# Fitting a nanobody to a bacterial DUF4160 protein

A leucine projected from a helix of the target, a bacterial DUF4160 domain-containing protein, making a greasy spot beside a run of glutamates. A nanobody (VHH) was modelled against this site. Nothing was measured: every structure and outcome here came from a prediction.

Target sequence: MVLGFNHNVRYRDEIFHVQTEDSGIDHPHFITLLFKGGVILCSKKTSYADILKTENLHAVVEELMKEQHKEMMRRLKSGEFDDRAFPSGKTL

Starting nanobody, numbered sequentially rather than by an antibody scheme: QLQLVESGGGLVQAGGSLRLSCTASGSTLFMGWFRQGPGKEREFVAVIRVDEGITYYVDSVKGRFTISRDNAKNTLYLQMNSLKSEDTAVYYCAAILSVSDVRFYWGKGTRVTVSS

Computed backbone of the complex, before any changes:
Amino acid sequence: MVLGFNHNVRYRDEIFHVQTEDSGIDHPHFITLLFKGGVILCSKKTSYADILKTENLHAVVEELMKEQHKEMMRRLKSGEFDDRAFPSGKTL
Amino acid sequence: QLQLVESGGGLVQAGGSLRLSCTASGSTLFMGWFRQGPGKEREFVAVIRVDEGITYYVDSVKGRFTISRDNAKNTLYLQMNSLKSEDTAVYYCAAILSVSDVRFYWGKGTRVTVSS
Repeated sequence: MVLGFNHNVRYRDEIFHVQTEDSGIDHPHFITLLFKGGVILCSKKTSYADILKTENLHAVVEELMKEQHKEMMRRLKSGEFDDRAFPSGKTL
Repeated sequence: QLQLVESGGGLVQAGGSLRLSCTASGSTLFMGWFRQGPGKEREFVAVIRVDEGITYYVDSVKGRFTISRDNAKNTLYLQMNSLKSEDTAVYYCAAILSVSDVRFYWGKGTRVTVSS
């Protein structure tokens, strides 16, 4: 089991939380969640079952988790979730 | 369809050196080397994260083997020094393309035989 990553991210004056966790070799996947105020805006689950065939893969899984974690932060900052994160009830 | 083409295998005396090469046909996130010795399962040897240059090795090759990459040629190398008979194996180039496709793509392998 690889230790997870957690970051608070400020975007457009709001605080979001990005969390990536490894589920371990019995369920060989890791999951990234993007939160705003306890509400999940996006999840991404990635299986690493295919690469479990050899020893010493914890370092590779850790690097993959880092990349998915950073990718979620980039997706947030690019505005991908703006409609869900900042819903507008007003016409300008 | 990633293609991985290895070269550089051969017969070498113990204590000698050999350099393996692997050319990838496209972009990769990780490239690495695995090996399968006689009567053994395929085992990890070394891997490099292509964009950052971070490397990992199995303990039995640390200080003897060096993984490296020429980004301009899209070519992975394994410099093997101080070779031992236990290093005799078929060496496979391997790659992971991206976090969106987490699986190893494999080359056909290149045979290394270390004689005493």

That leucine was target Leu64, with Ile51 on a nearby loop and Glu63 and Glu67 on the helix. Each round made one or more swaps in the template, the best design up to that point, and was judged against it.

## The patch around target Leu64

Round 1 made the swap V102L. Binder Val102 had rested against target Thr46, Tyr48, Ile51 and Leu64. According to the model, the swap likely diminished binding greatly, and it was dropped. No reliable pose emerged, perhaps because the longer leucine did not fit where compact valine had.

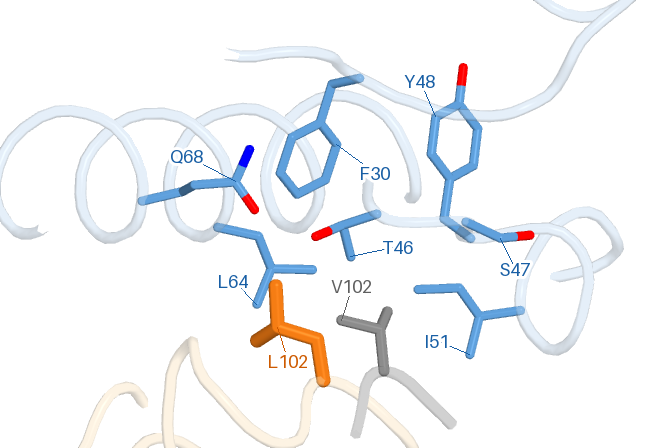
V102L, with the old side chain gray, the new one orange, and target residues including Thr46, Tyr48, Ile51 and Leu64 blue. Only one of the repeated predictions is pictured each time, with dashes for its possible hydrogen bonds; the text goes by what most predictions agree on, which may be fewer bonds.

Round 2 tried F30L, where binder Phe30 had covered target Val60, Glu63 and Leu64. The change helped predicted binding and entered the template. Leu30 kept the contacts with Glu63 and Leu64. Elsewhere, binder Leu29 reached target Glu67 and binder Phe104 reached target Thr54, while contacts with target Thr46 and Asp50 faded. The smaller side chain may have let its neighbours settle more comfortably.

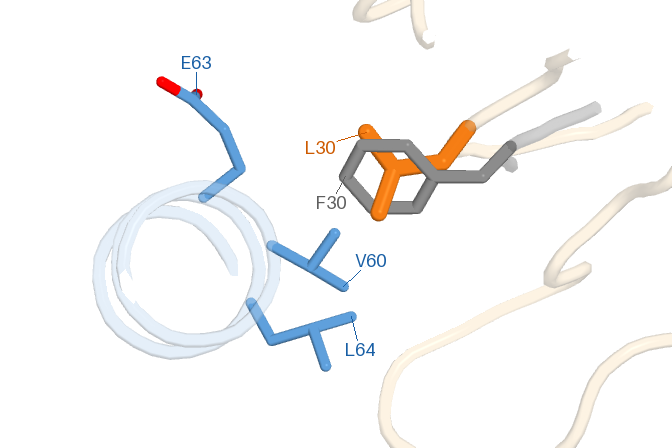
F30L beside target Val60, Glu63 and Leu64.

Round 3 combined Y56F, V102L and F104L. Binder Tyr56 had touched target Ala59 and hydrogen-bonded to Glu63, binder Val102 had occupied the hydrophobic patch, and binder Phe104 had met target Ile51 and Thr54. With these installed, the nanobody was predicted to be far inferior and could not be placed reliably. V102L had been damaging alone, so the other swaps could not be judged.

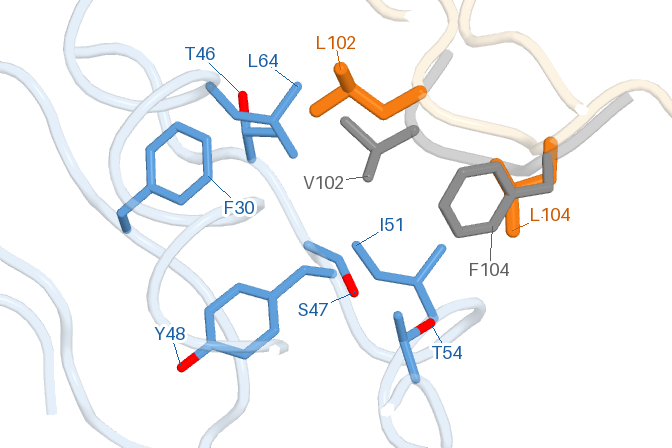
V102L and F104L overlaid on the template's pose, near target Tyr48, Ile51, Thr54 and Leu64.

Round 4 brought L30K, I96V and V102K. The old residues had all touched target Leu64, with binder Leu30 also against target Glu63. Compared with the template, this set produced much looser predicted binding. No convincing complex formed. Burying charged lysines against a greasy surface was a plausible cause, though no swap was isolated.

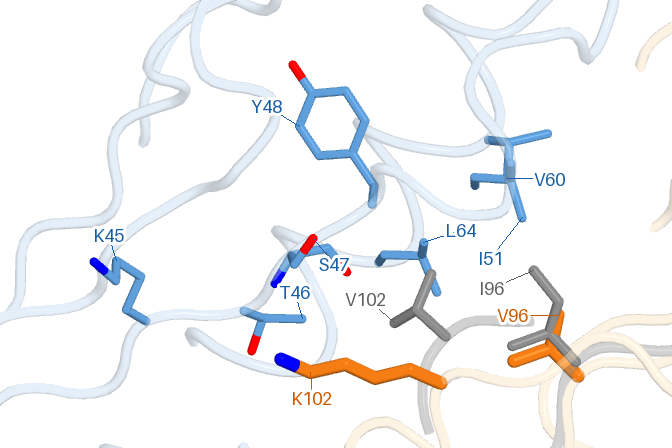
V102K and I96V overlaid on the template's pose, near target Tyr48, Ile51, Val60 and Leu64.

## The helix face and adjoining loop

Round 5 tested R49K. Binder Arg49 had lain against target Glu63 and Glu67, forming salt bridges with both and a hydrogen bond to the Glu63 backbone. The model indicated that lysine likely diminished binding, so arginine stayed. Lys49 kept the salt bridges but lost the hydrogen bond and the packing against Glu67, and other contacts shifted. Positive charge alone was apparently not what this position needed.

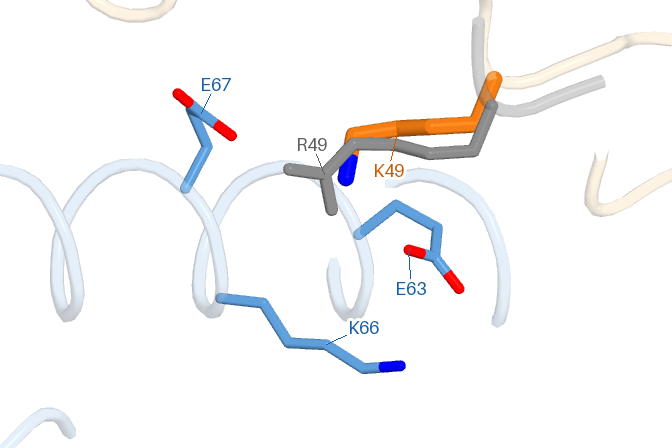
R49K beside target Glu63, Lys66 and Glu67.

Round 6 made Y56N, replacing the tyrosine that had leaned on target Ala59 and hydrogen-bonded to Glu63. The change badly hurt predicted binding and was set aside. The pose became uncertain, suggesting that this template depended on the tyrosine's contacts.

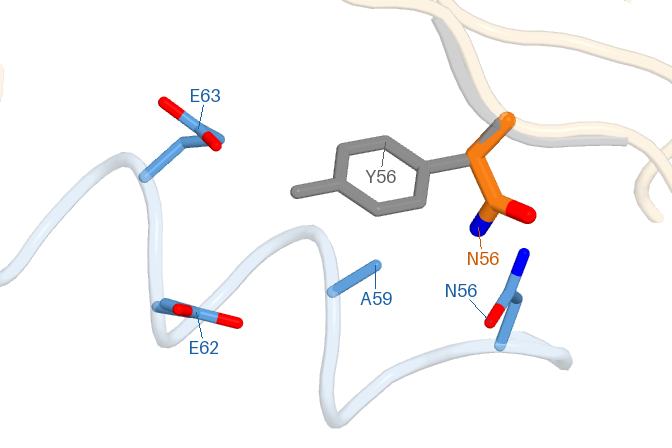
Y56N overlaid on the template's pose, near target Asn56, Ala59 and Glu63.

Round 7 joined T28A, Y56N and F104W. Binder Thr28 had made no lasting contact, Tyr56 had met target Ala59 and Glu63, and binder Phe104 had met target Ile51 and Thr54. With these installed, the nanobody was predicted to be superior, and all three swaps entered the template.

Binder Trp104 pressed against target Ile51 and Val60 and hydrogen-bonded to Thr54, while binder Ile96 regained target Ile51. Binder Asn56 touched target Ala59 and hydrogen-bonded to the target's own Asn56. Tryptophan offers a broader ring and an NH donor, which may have steadied the pose, but its share could not be separated from that of T28A. A swap that was harmful alone had become acceptable in company.

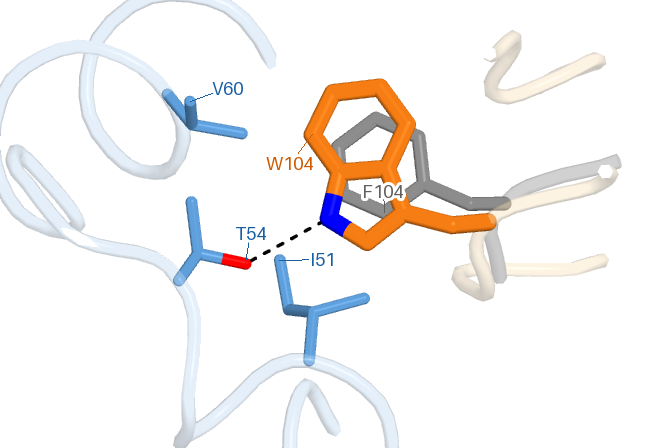
F104W beside target Ile51, Thr54 and Val60.

## Around target Ile51 and the polar rim

Round 8 tried I96F, where binder Ile96 had touched target Ile51. Relative to the template, it produced much looser predicted binding. The nanobody adopted a different pose, with Phe96 against target Leu33 and Ile40. The ring was probably too bulky for the original arrangement.

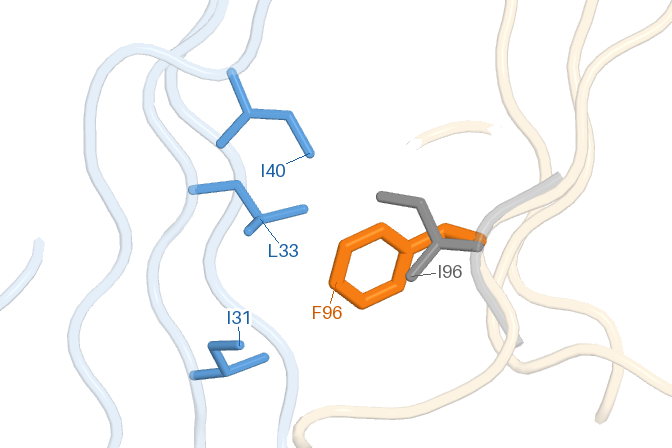
I96F near target Ile31, Leu33 and Ile40, with the template overlaid on the new pose.

Round 9 combined D51N, E52D and V102R. Binder Asp51 had sat near the similarly charged target Glu67. Binder Glu52 had lain near target Glu63 and paired with Lys70, and binder Val102 had touched target Tyr48, Ile51 and Leu64. From what the model said, the set likely diminished binding sharply. No dependable pose remained. A long, charged arginine in the hydrophobic patch was the natural suspect, though it was never tested alone.

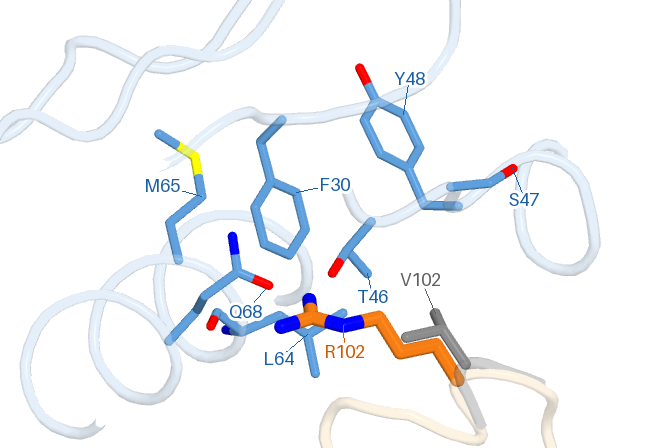
V102R overlaid on the template's pose, near target Thr46, Tyr48, Leu64 and Gln68.

Round 10 made I96Y, again replacing the isoleucine beside target Ile51. The change severely hurt predicted binding and left the nanobody without a clear placement. Together with phenylalanine, this suggested too little room for an aromatic ring.

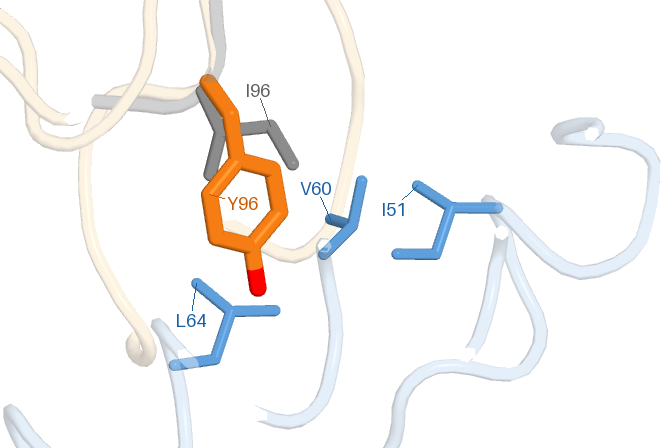
I96Y overlaid on the template's pose, near target Ile51, Val60 and Leu64.

Round 11 brought N56G, I96L and R103N. Binder Asn56 had engaged target Asn56 and Ala59, binder Ile96 had touched target Ile51, and binder Arg103 had only grazed target Asp50 and Ile51. With these installed, the nanobody was expected to be far inferior. Without a trustworthy pose, the loss of a hydrogen-bonding side chain could not be told apart from the other changes.

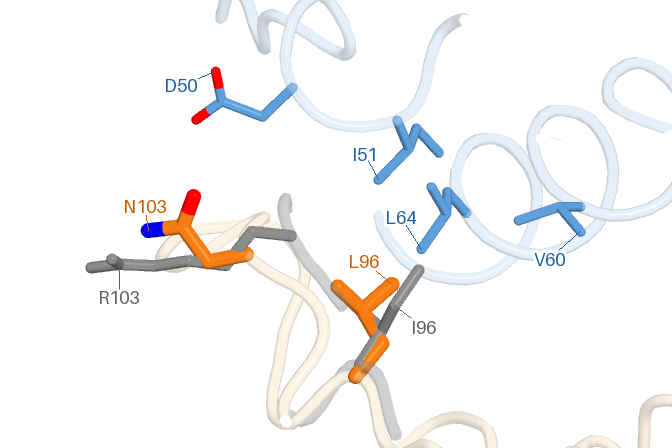
I96L and R103N overlaid on the template's pose, near target Asp50, Ile51, Val60 and Leu64.

Round 12 tested N56Q, lengthening the binder side chain that had hydrogen-bonded to target Asn56. Against the template, it produced looser predicted binding. Gln56 still touched target Ala59 but lost the hydrogen bond, and binder Leu30 slipped off target Leu64. The extra methylene probably carried the amide out of position.

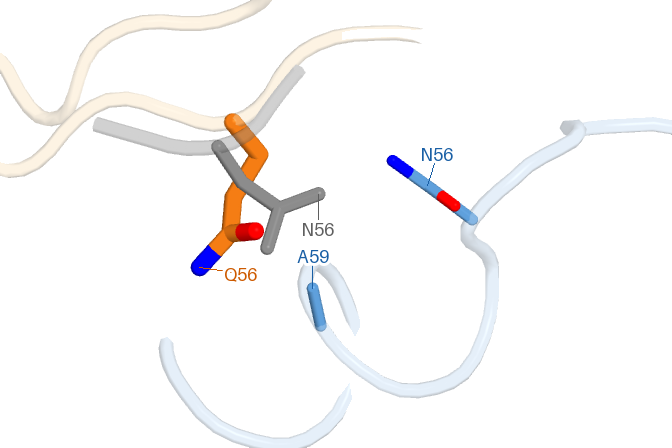
N56Q beside target Asn56 and Ala59.

Round 13 made W104V, where binder Trp104 had spanned target Ile51, Thr54 and Val60. The model suggested that this greatly diminished binding, and it found no settled pose. Valine presumably could not fill the ring's space, and its side chain cannot hydrogen-bond. The template from round 7 stood.

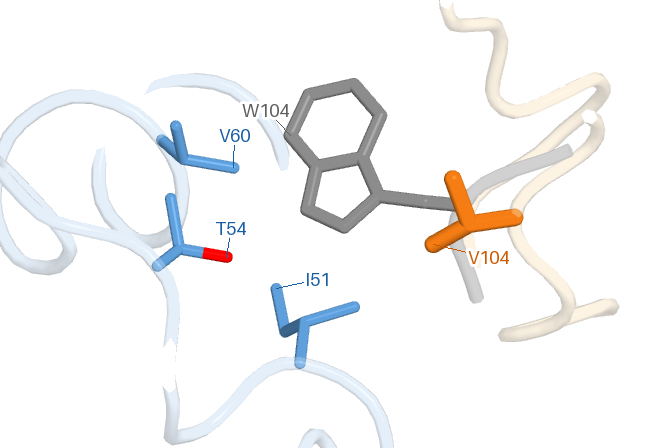
W104V overlaid on the template's pose, near target Ile51, Thr54 and Val60.

## The charged stretch from target Glu63 to Lys70

Round 14 tried R49N. Binder Arg49 had formed salt bridges with target Glu63 and Glu67, but had also sat near the positive Lys70. The change helped predicted binding and joined the template. Asn49 nestled against target Glu63 and hydrogen-bonded to it. Binder Val99 reached target Gln68, and binder Asp51 was no longer close to target Glu67. A short, neutral amide may have relieved repulsion while supplying a hydrogen bond, neither of which lysine had done.

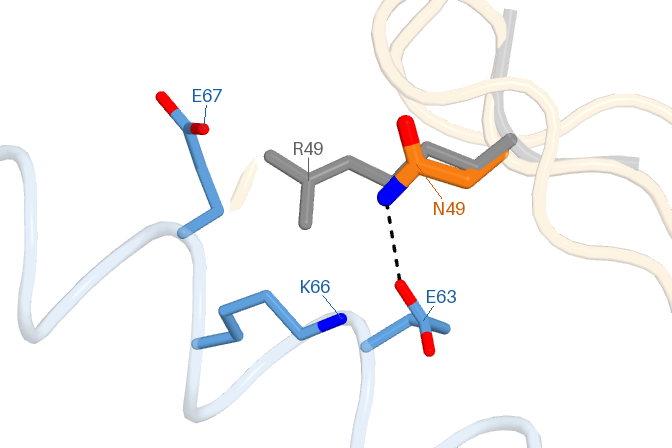
R49N beside target Glu63, Lys66 and Glu67.

Round 15 tested E52L, where binder Glu52 had formed salt bridges with target Lys66 and Lys70. With leucine installed, the nanobody was predicted to be about equivalent, so glutamate stayed. Leu52 only brushed target Glu63 and Lys70, and binder Asp51 again approached target Glu67. The salt bridges apparently added little, as is common where water competes for the charges.

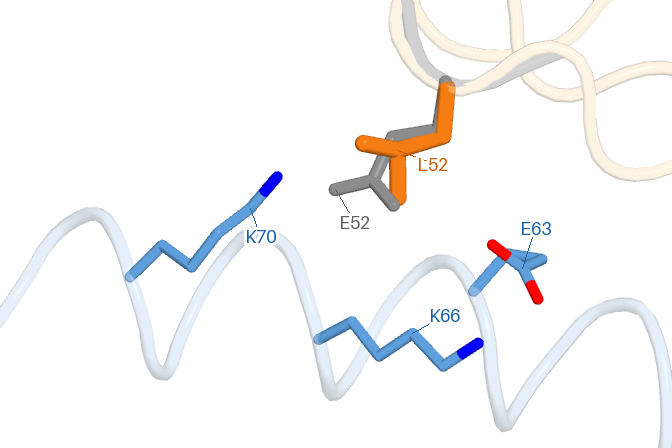
E52L beside target Glu63, Lys66 and Lys70.

Round 16 combined N49R, E52G and W104L. Binder Asn49 had bonded to target Glu63, Glu52 had paired with the target lysines, and binder Trp104 had engaged target Ile51, Thr54 and Val60. Compared with the template, the set produced much looser predicted binding and no credible pose. Undoing R49N and removing the tryptophan may both have contributed.

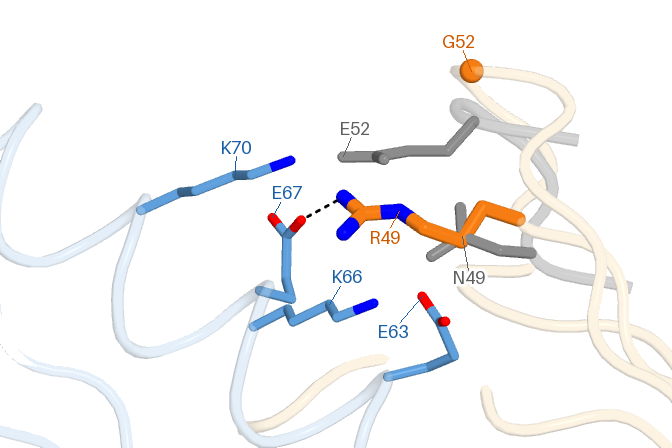
N49R and E52G overlaid on the template's pose, near target Glu63, Lys66, Glu67 and Lys70.

## The whole interface

The best design was the template from round 14, carrying T28A, F30L, R49N, Y56N and F104W. Its predicted binding was far better than that of the starting nanobody, and its interface was modelled with confidence.

Final sequence: QLQLVESGGGLVQAGGSLRLSCTASGSALLMGWFRQGPGKEREFVAVINVDEGITNYVDSVKGRFTISRDNAKNTLYLQMNSLKSEDTAVYYCAAILSVSDVRWYWGKGTRVTVSS

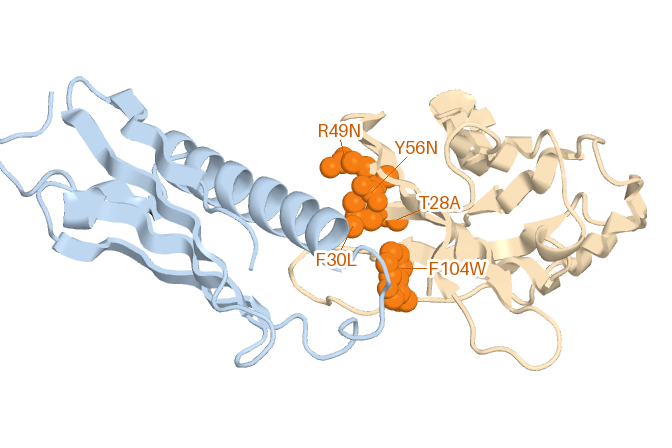
The final complex, with the target pale blue, the binder pale orange and the side chains that differ from the start as orange spheres.

Over target Ile51 and Leu64, the predictions favored closely fitting aliphatic side chains: leucine at binder position 30, isoleucine at 96 and valine at 102. Beside them they favored tryptophan at 104, which combined broad packing with a hydrogen bond to target Thr54. Toward target Glu63 and Asn56, they preferred short amides at binder positions 49 and 56, the latter only alongside T28A and F104W. Binder position 52 accepted either glutamate or leucine.

The predictions argued against aromatic rings at binder position 96, leucine at 102, a small side chain at 104, lysine at 49 and glutamine at 56. Charges in the hydrophobic patch also looked unfavorable, although that evidence came only from combined swaps.